The chemical problem at this site on the CRISPR-associated endoribonuclease Cas2 from Chloroflexota was its mix of charge and grease. A largely helical surface set lysines and arginines beside exposed hydrophobic side chains, so an antibody Fv had to cover nonpolar patches without stranding the charges around them.

Target: MAKGRGGKDGERQRAIEPGESLTVRNRRRWFVVSYDIPDDRRRTKVMKTLNGFGKRVQYSVFECDLKQSDLERLCTLLRRLIDERQDDVRIYGLCDLCVDKVVMLGLAQRHASRAYVVV

Starting Fv: VH: QVQLKQSGPGLVQPSQSLSITCTVSGFSLDDNDVHWVRQSPGKGLEWLGLIRSGGITNYSPAFISRLSISEDNSKSQVFFKMNSLQADDTAIYFCARLLITPRGIAMDYWGQGTSVTVSS VL: DIVMTQSQKFMSTTVGDRVSITCKASQNINDFLAWYQQKPGQSPKLLIYSASSRYTGVPDRFTGSGSGTDFTLTISNMQSEDLADYFCQQFIDYPSLTFGGGTKLEIK

Predicted starting complex, target first:
């Protein structure tokens, strides 16, 4: 018997180890995507793509609630759209504690999507 | 084995709602987009909208006022609902998986289609 | 929206022939293009992605070419089972993805 009937662990064997890759892949984090793309056509394509992943909060800034697979898909799409010699795209992942440290000034509001509020 | 199976009514009266369920297997809704496309003789293939992990949706502007896509990940199901159907909504409705990889992007698996007729 | 145009709605051919189906985009889509085959009563099946990459299980007689705005699907050595509609689709405007109007391939 691989598992006793101790009851304290009714969970399954090796598939439930805390902190394993599957748990990390399912965890959502807040990402800030900022881009500086001089070509109008490429910039528009990047903006349209990002609308599928998050919310535009400034002209060239999106806030996205993503799990790891969403981030990988977004990066795959963006990498095929940009010109690496001319375009600059930055993606900042925020830890749970770091989200609470974000300072909002002026018209800025924390967007209430299930992605921003729940981590 | 990747598969998408569709269910839902084939005949709908004008101004009623269409509901289609797409049940997926062989992949996780948490890691993949599911898109909806319809095909009609007059307009060919039209993209309608998508859902991806976390219940995030995008809708075609032409349909956003009457289209709702949702999911139940525990049952591997995507739900498509379109309100206020009219005769020109008569079409075959498909769900499809969007494959996004470094090598390319395409709809690699499609449901069998749901033929919808809007009677007068 | 990006308009995808397949100028030939119908094409007649014979078994063994080489057939070329064209697709034009209203603006540059790089290689963000897929080709599908759809037989009567069936859903579309993926043939080509990224303009020229053959999907798994697709016979070598199907070849995709082109980039930018002009794309071609070529079927060498036509077979009777290749009787179908053929559609192109662009993916550069994700998530708003548009299709060509289709080309129906008729044998004989």
């Amino acid at each position: 018997m691989a598992k006793g009937r101790g009851g304290k662990d009714g969970e399954r064997q090796r598939a439930i180890e805390p902190g394993e890759s599957l748990t990390v892949r399912n965890r959502r984090r807040w990402f800030v995507v900022s881009y500086d793309i001089p070509d109008d056509r490429r910039r528009t394509k990047v903006m349209k793509t990002l609308n599928g992943f998050g919310k535009r909060v400034q002209y060239s800034v999106f806030e996205c609630d993503l799990k790891q697979s969403d981030l990988e898909r977004l990066c795959t799409l963006l990498r095929r759209l940009i010109d690496e010699r001319q375009d600059d795209v930055r993606i900042y992942g925020l830890c749970d504690l770091c989200v609470d440290k974000v300072v909002m000034l002026g018209l800025a509001q924390r967007h209430a999507s299930r992605a921003y509020v729940v981590v | 084995q990747v598969q998408l199976k569709q269910s839902g009514p084939g005949l709908v009266q004008p101004s009623q709602s269409l509901s289609i369920t797409c049940t997926v297997s062989g992949f996780s809704l948490d890691d993949n987009d599911v898109h909806w496309v319809r095909q009609s003789p007059g307009k060919g293939l039209e993209w309608l909208g998508l859902i991806r992990s976390g219940g995030i949706t995008n809708y075609s502007p032409a349909f956003i006022s009457r289209l709702s896509i949702s999911e139940d990940n525990s049952k591997s199901q995507v739900f498509f609902k379109m309100n206020s159907l009219q005769a020109d909504d008569t079409a075959i409705y498909f769900c499809a998986r969007l494959l996004i990889t470094p090598r390319g992007i395409a709809m690699d698996y499609w449901g069998q289609g749901t033929s919808v007729t809007v009677s007068s | 929206d990006i308009v995808m145009t397949q100028s030939q709605k119908f094409m007649s051919t014979t078994v063994g022939d080489r057939v070329s189906i064209t697709c034009k985009a209203s603006q540059n889509i790089n290689d963000f293009l897929a080709w599908y085959q759809q037989k009567p009563g069936q859903s579309p099946k993926l043939l080509i992605y990224s303009a020229s990459s053959r999907y798994t299980g697709v016979p070598d007689r199907f070849t995709g070419s082109g980039s930018g705005t002009d794309f071609t699907l070529t079927i060498s050595n036509m077979q009777s089972e290749d009787l179908a509609d053929y559609f192109c689709q662009q993916f550069i405007d994700y998530p708003s993805l548009t299709f060509g109007g289709g080309t129906k391939l008729e044998i004989k």

All structures and effects on binding here were computational calls, never measurements. Binder residues carry HC or LC for the heavy or light chain, unprefixed residues belong to the target, and numbering is sequential along each chain.

At the start, HC D31 and HC D33 formed salt bridges with R25 and R73, while LC D31 paired with R80. HC CDR3 and LC CDR3 shared the hydrophobic patch around L77.

In the HC I100L plus LC Y94I variant, the predicted bond with the target was weaker than in the starting design. HC I100 had rested on T76 and L77, and LC Y94 on F53 and L77. The variant could not be placed reliably, but both swaps kept hydrophobic character, suggesting that shape mattered at one or both positions.

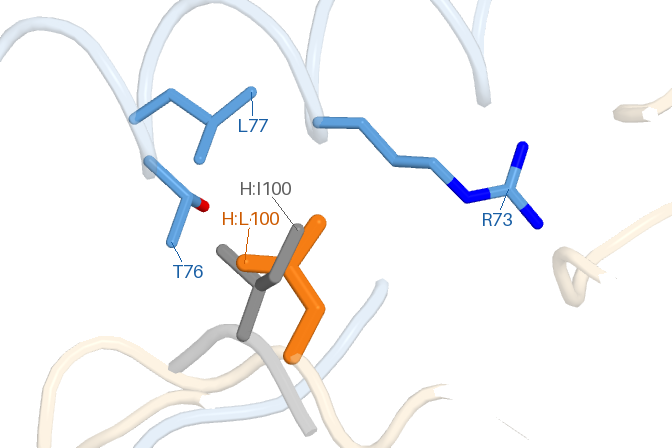
HC I100L beside R73, T76 and L77, with the old side chain gray, the new one orange and target residues blue. These views use one predicted model apiece and draw its polar contacts as dashes; the text follows the consensus of the predictions, so the two can differ.

LC S50Y with LC D93W weakened predicted binding. LC S50 in CDR2 had only grazed R80, whereas LC D93 in CDR3 had formed salt bridges with K45 and K48. Tryptophan could not replace that charge pairing, a plausible cost, though no dependable pose emerged to show it.

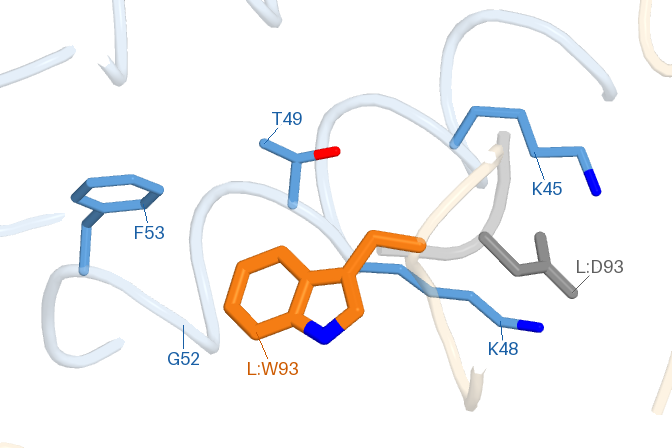
LC D93W overlaid on the earlier pose, near K45, K48 and F53.

The binder bearing HC S53T and HC I100F was expected to stick worse than the running best. HC S53 in CDR2 had hydrogen-bonded to D70 and, through its backbone, to R28. An extra methyl there, or a ring against T76 and L77, might have crowded the interface, but the variant's placement was too uncertain to tell.

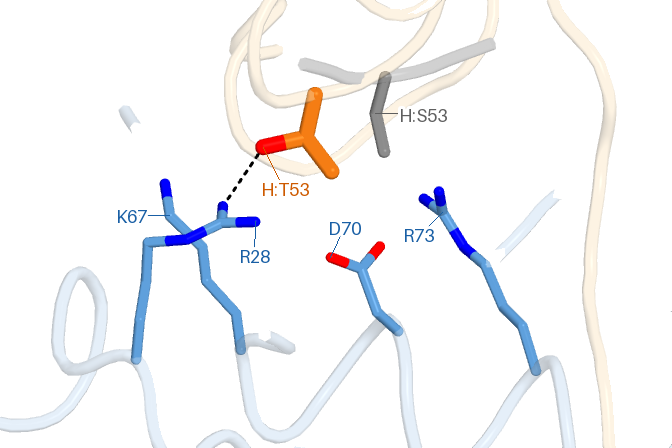
HC S53T among R28, K67, D70 and R73.

When it came to HC N58S with LC Y94R, modelled binding got worse. HC N58 in CDR2 had merely brushed N51 and G52. Arginine at LC 94 replaced the ring covering F53 and L77 with a positive charge facing an already basic target. That seemed the likelier problem, although there was no trustworthy pose to check.

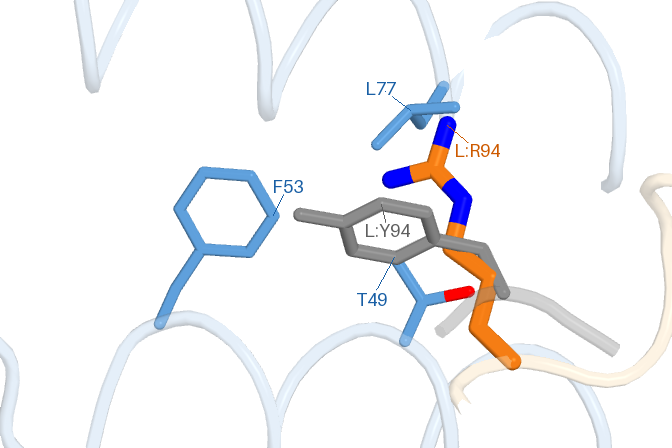
LC Y94R overlaid on the earlier pose, near T49, F53 and L77.

With HC D33P, HC I105T and LC F32W, the computed bond was weaker than in the running best, and the binding geometry was unresolved. Proline removed the carboxylate that had paired with R73, threonine offered less hydrophobic surface to L77 and R80, and tryptophan enlarged the ring that had lain against R80 and L81. Any of these could have been responsible.

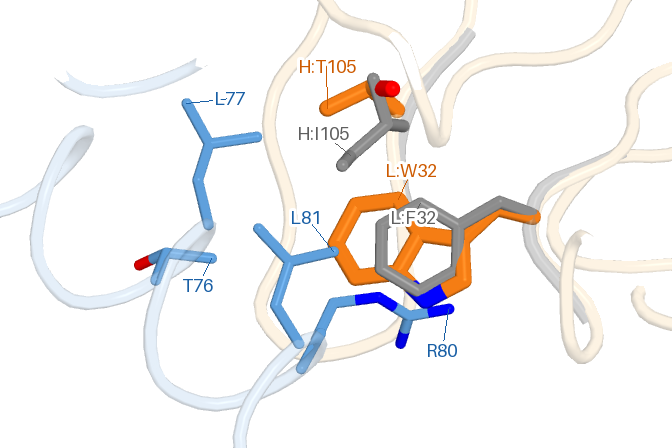
LC F32W and HC I105T overlaid on the earlier pose, near L77, R80 and L81.

Combining HC S53V, HC R103Y and LC S50T weakened predicted binding. Valine lacked the hydroxyl that HC S53 had offered D70, while the other two positions had only skimmed R80. No convincing complex formed in the model. Both β-branched replacements at HC 53 had now appeared in losing variants, though neither alone.

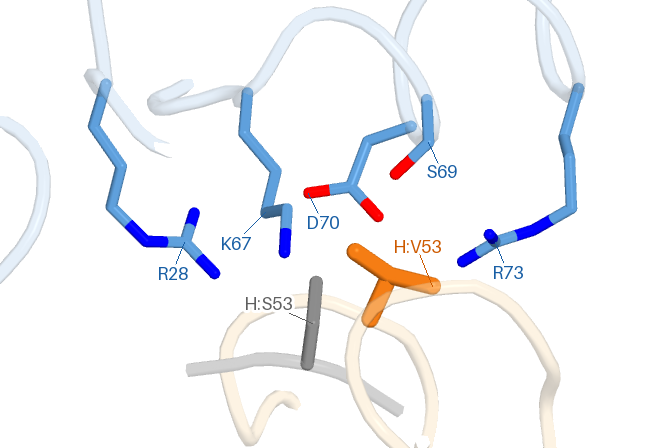
HC S53V overlaid on the earlier pose, near R28, K67 and D70.

The binder carrying HC D31W and HC I100Q was predicted to stick worse than the running best. HC D31 in CDR1 had paired with R25 and hydrogen-bonded to S69 and R73. The swaps put a bulky ring in that polar spot and a polar amide against L77. Both looked mismatched, but without a reliable pose this remained an inference.

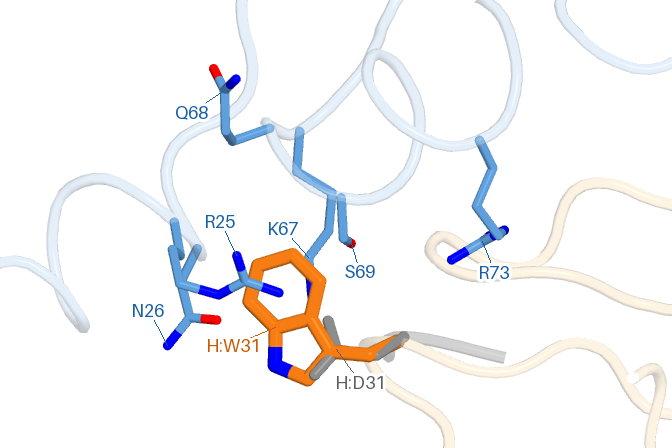
HC D31W overlaid on the earlier pose, near R25, S69 and R73.

For HC I56Y together with HC I105R, expected binding got worse, again with no settled geometry. HC I56 had made only glancing contact with G52 and R114. HC I105 had leaned on L77 and R80, so arginine there may have traded useful packing for charge repulsion.

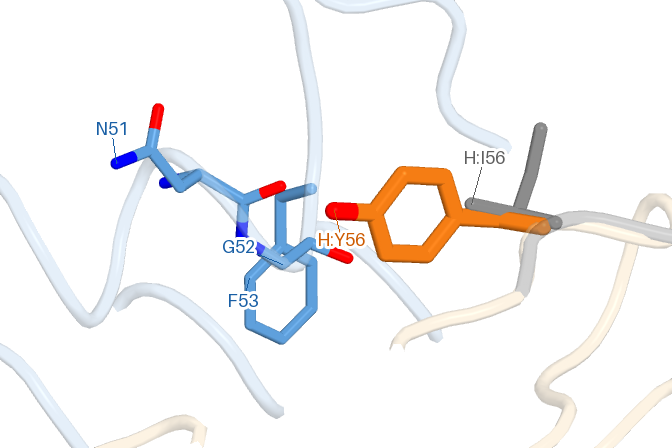
HC I56Y overlaid on the earlier pose, near N51, G52 and F53.

In the HC N58I variant, the predicted bond was stronger than in the running best. Where asparagine had hardly reached N51 and G52, isoleucine packed against G52. Glycine leaves its backbone exposed, and a nonpolar side chain probably covered that surface better than a small polar one. This swap was carried forward.

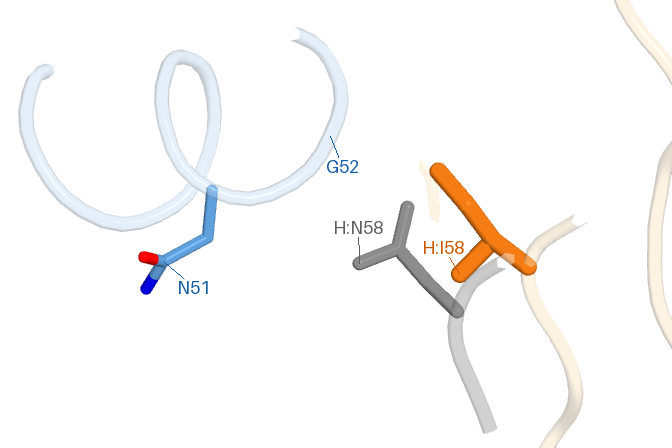
HC N58I beside N51 and G52.

Adding HC R103S, LC Y94W and LC P95T improved predicted binding greatly, and the pose shifted. LC W94 spread over T49, G52 and F53 and made a backbone-to-backbone hydrogen bond with K48. HC S103 hydrogen-bonded through its backbone to R80, which the arginine had only grazed, and the light touch at LC 95 moved from K48 to N51.

Elsewhere, HC I56 gained packing on D65, HC R52 went from a salt bridge with D70 to packing against it, and LC Q27 lost its hydrogen bond to K45. A broader ring and less positive charge near R80 were both plausible benefits, but no swap could be credited separately. All three joined the running best.

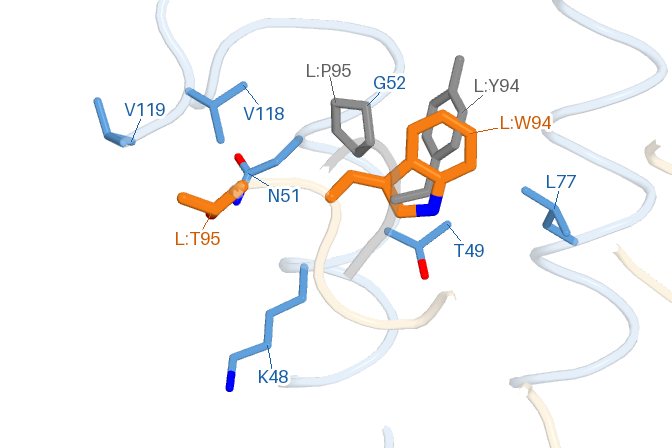
LC Y94W and LC P95T near K48, T49, N51 and G52, with the old binder laid onto the new pose.

The binder bearing HC G104S and LC I92V was expected to stick about as well as the running best, which stayed unchanged. Valine kept the packing on K45 and the backbone hydrogen bonds with T49 but no longer lay against K48. Serine, like glycine, scarcely met R80, yet neighboring HC P102 and HC S103 lost their backbone hydrogen bonds to it.

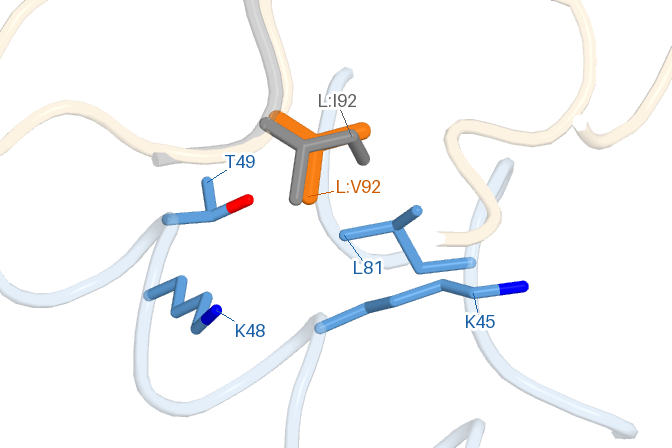
LC I92V beside K45, K48, T49 and L81.

When it came to HC T101G, modelled binding got much worse. This HC CDR3 position only brushed T76 before and after, so its own contacts explained little. The pose moved, and HC P102, HC R52 and HC I56 lost their packing on T76, D70 and D65, respectively. Threonine may have been bracing the loop, and new salt bridges to K48 and K67 did not compensate.

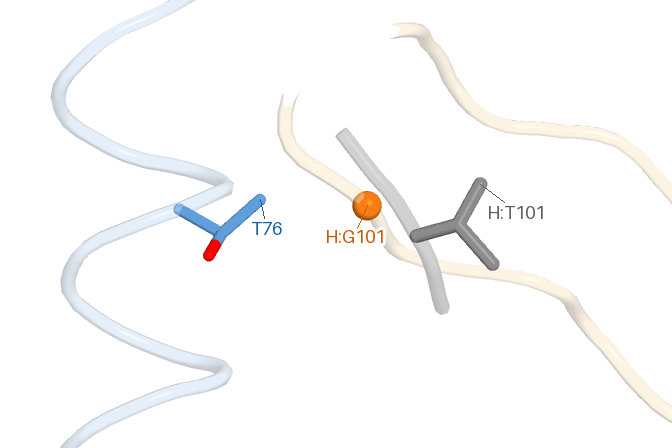
HC T101G beside T76.

With HC G104S alone, the computed bond was far weaker than in the running best. HC P102 and HC S103 again lost their hydrogen bonds to R80, and HC I56 left D65. Glycine may have allowed a loop conformation that serine resisted. The same swap had been roughly neutral alongside LC I92V despite the same losses at R80, suggesting that valine had offset the cost in a way the contacts did not explain.

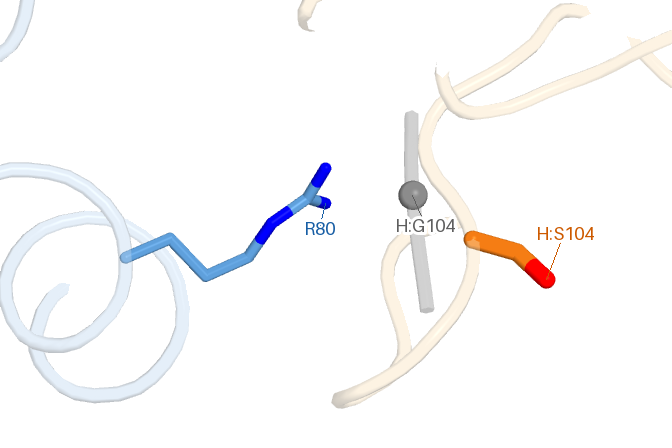
HC G104S beside R80.

HC D31G with HC G104D sharply weakened predicted binding. HC 31 lost its backbone hydrogen bond to R73, and aspartate at HC 104 formed no salt bridge with nearby R80. The pose shifted, breaking the backbone bonds from HC P102 to R80 and HC D30 to K67. This fitted a preference for glycine at HC 104, though either swap could have contributed.

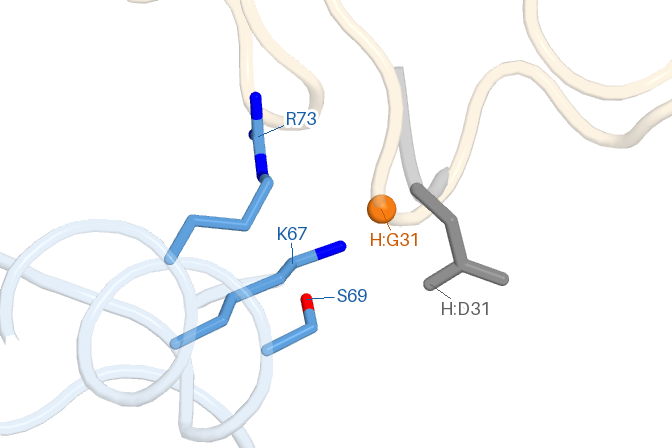
HC D31G near K67, S69 and R73.

The binder bearing HC R52T was predicted to stick far worse than the running best. This CDR2 arginine had sat close to the like charge of R73, but it had also hydrogen-bonded to the G52 backbone and packed on F53 and D70. Threonine managed only a hydrogen bond to D70, and the binder shifted. The arginine's reach apparently outweighed any repulsion.

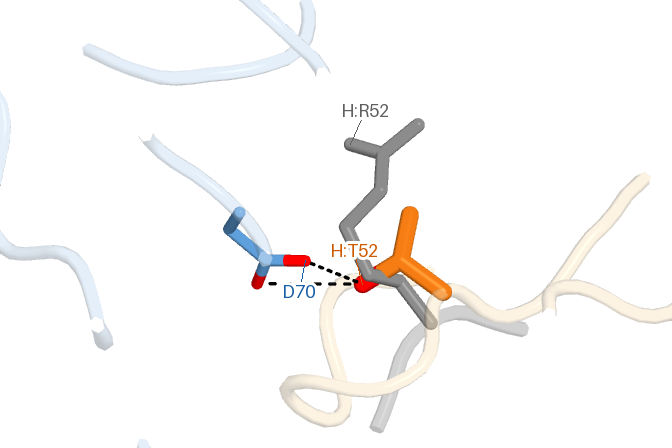
HC R52T near D70, with the old binder laid onto the new pose.

For HC D30G with LC F32Y, expected binding got much worse. Glycine kept the backbone hydrogen bond to K67, while tyrosine kept the packing on R80 and L81 and added a hydrogen bond to the L77 backbone. Those local contacts did not explain the drop. Farther away, HC I56 left D65 and LC I92 lost a hydrogen bond to T49.

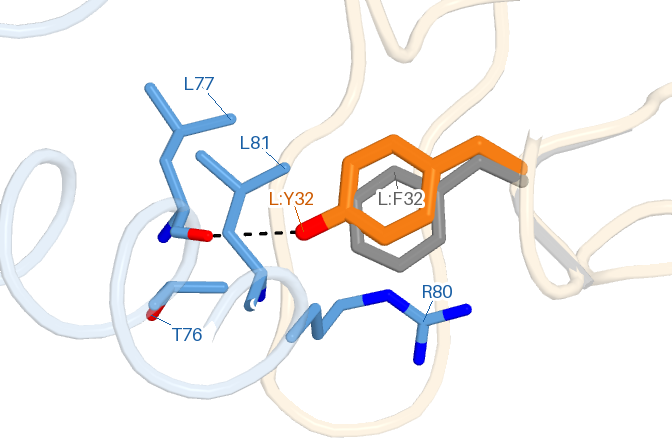
LC F32Y near L77, R80 and L81, with the old binder laid onto the new pose.

In the LC I92V plus LC L97F variant, the predicted bond was stronger than in the running best, and both swaps were kept. Valine again preserved the K45 packing and T49 backbone bonds while releasing K48. Neither residue at LC 97 touched the target steadily, so any effect there was presumably indirect. The contacts did not explain the gain, though the earlier HC G104S comparison hinted that valine helped. HC I56 lost its D65 packing here too, so that loss was not reliably harmful.

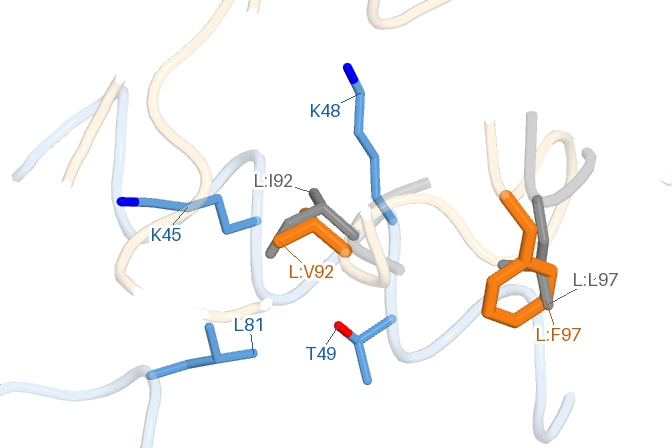
LC I92V and LC L97F, with K45, K48, T49 and L81 of the target.

This was the best design overall, with a confidently modelled interface and far better predicted binding than the start. It carried HC N58I and HC R103S, plus LC I92V, LC Y94W, LC P95T and LC L97F.

Final Fv: VH: QVQLKQSGPGLVQPSQSLSITCTVSGFSLDDNDVHWVRQSPGKGLEWLGLIRSGGITIYSPAFISRLSISEDNSKSQVFFKMNSLQADDTAIYFCARLLITPSGIAMDYWGQGTSVTVSS VL: DIVMTQSQKFMSTTVGDRVSITCKASQNINDFLAWYQQKPGQSPKLLIYSASSRYTGVPDRFTGSGSGTDFTLTISNMQSEDLADYFCQQFVDWTSFTFGGGTKLEIK

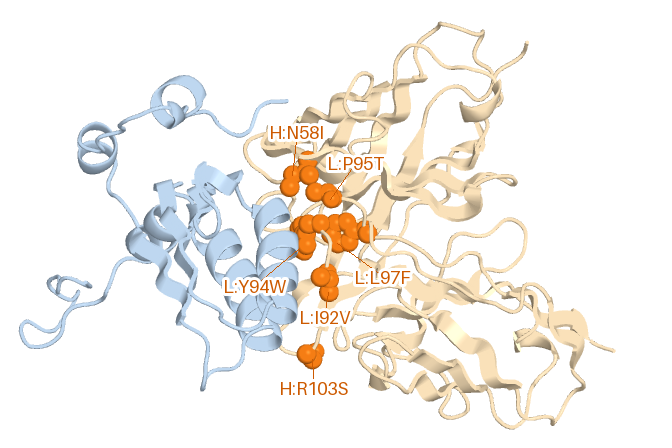
The whole final complex, with the target pale blue, the binder pale orange and side chains that differ from the start as orange spheres.

For this target, the predictions favored nonpolar cover with polar partners around it. That meant a large aromatic at LC 94 over T49, G52, F53 and L77, isoleucine at HC 58 against G52, isoleucines at HC 100 and HC 105 on L77, and phenylalanine at LC 32 against R80 and L81. Carboxylates at HC 33 and LC 31 met R73 and R80, while valine at LC 92 packed on K45 and bonded to T49 through its backbone.

The clearest things to avoid were shortening HC R52 to threonine and disturbing HC T101 or HC G104, which seemed to shape their loop despite little target contact. On weaker evidence from combined swaps, the predictions also disfavored arginine on the hydrophobic patch, β-branching at HC 53, and tryptophan in place of the aspartates at HC 31 or LC 93.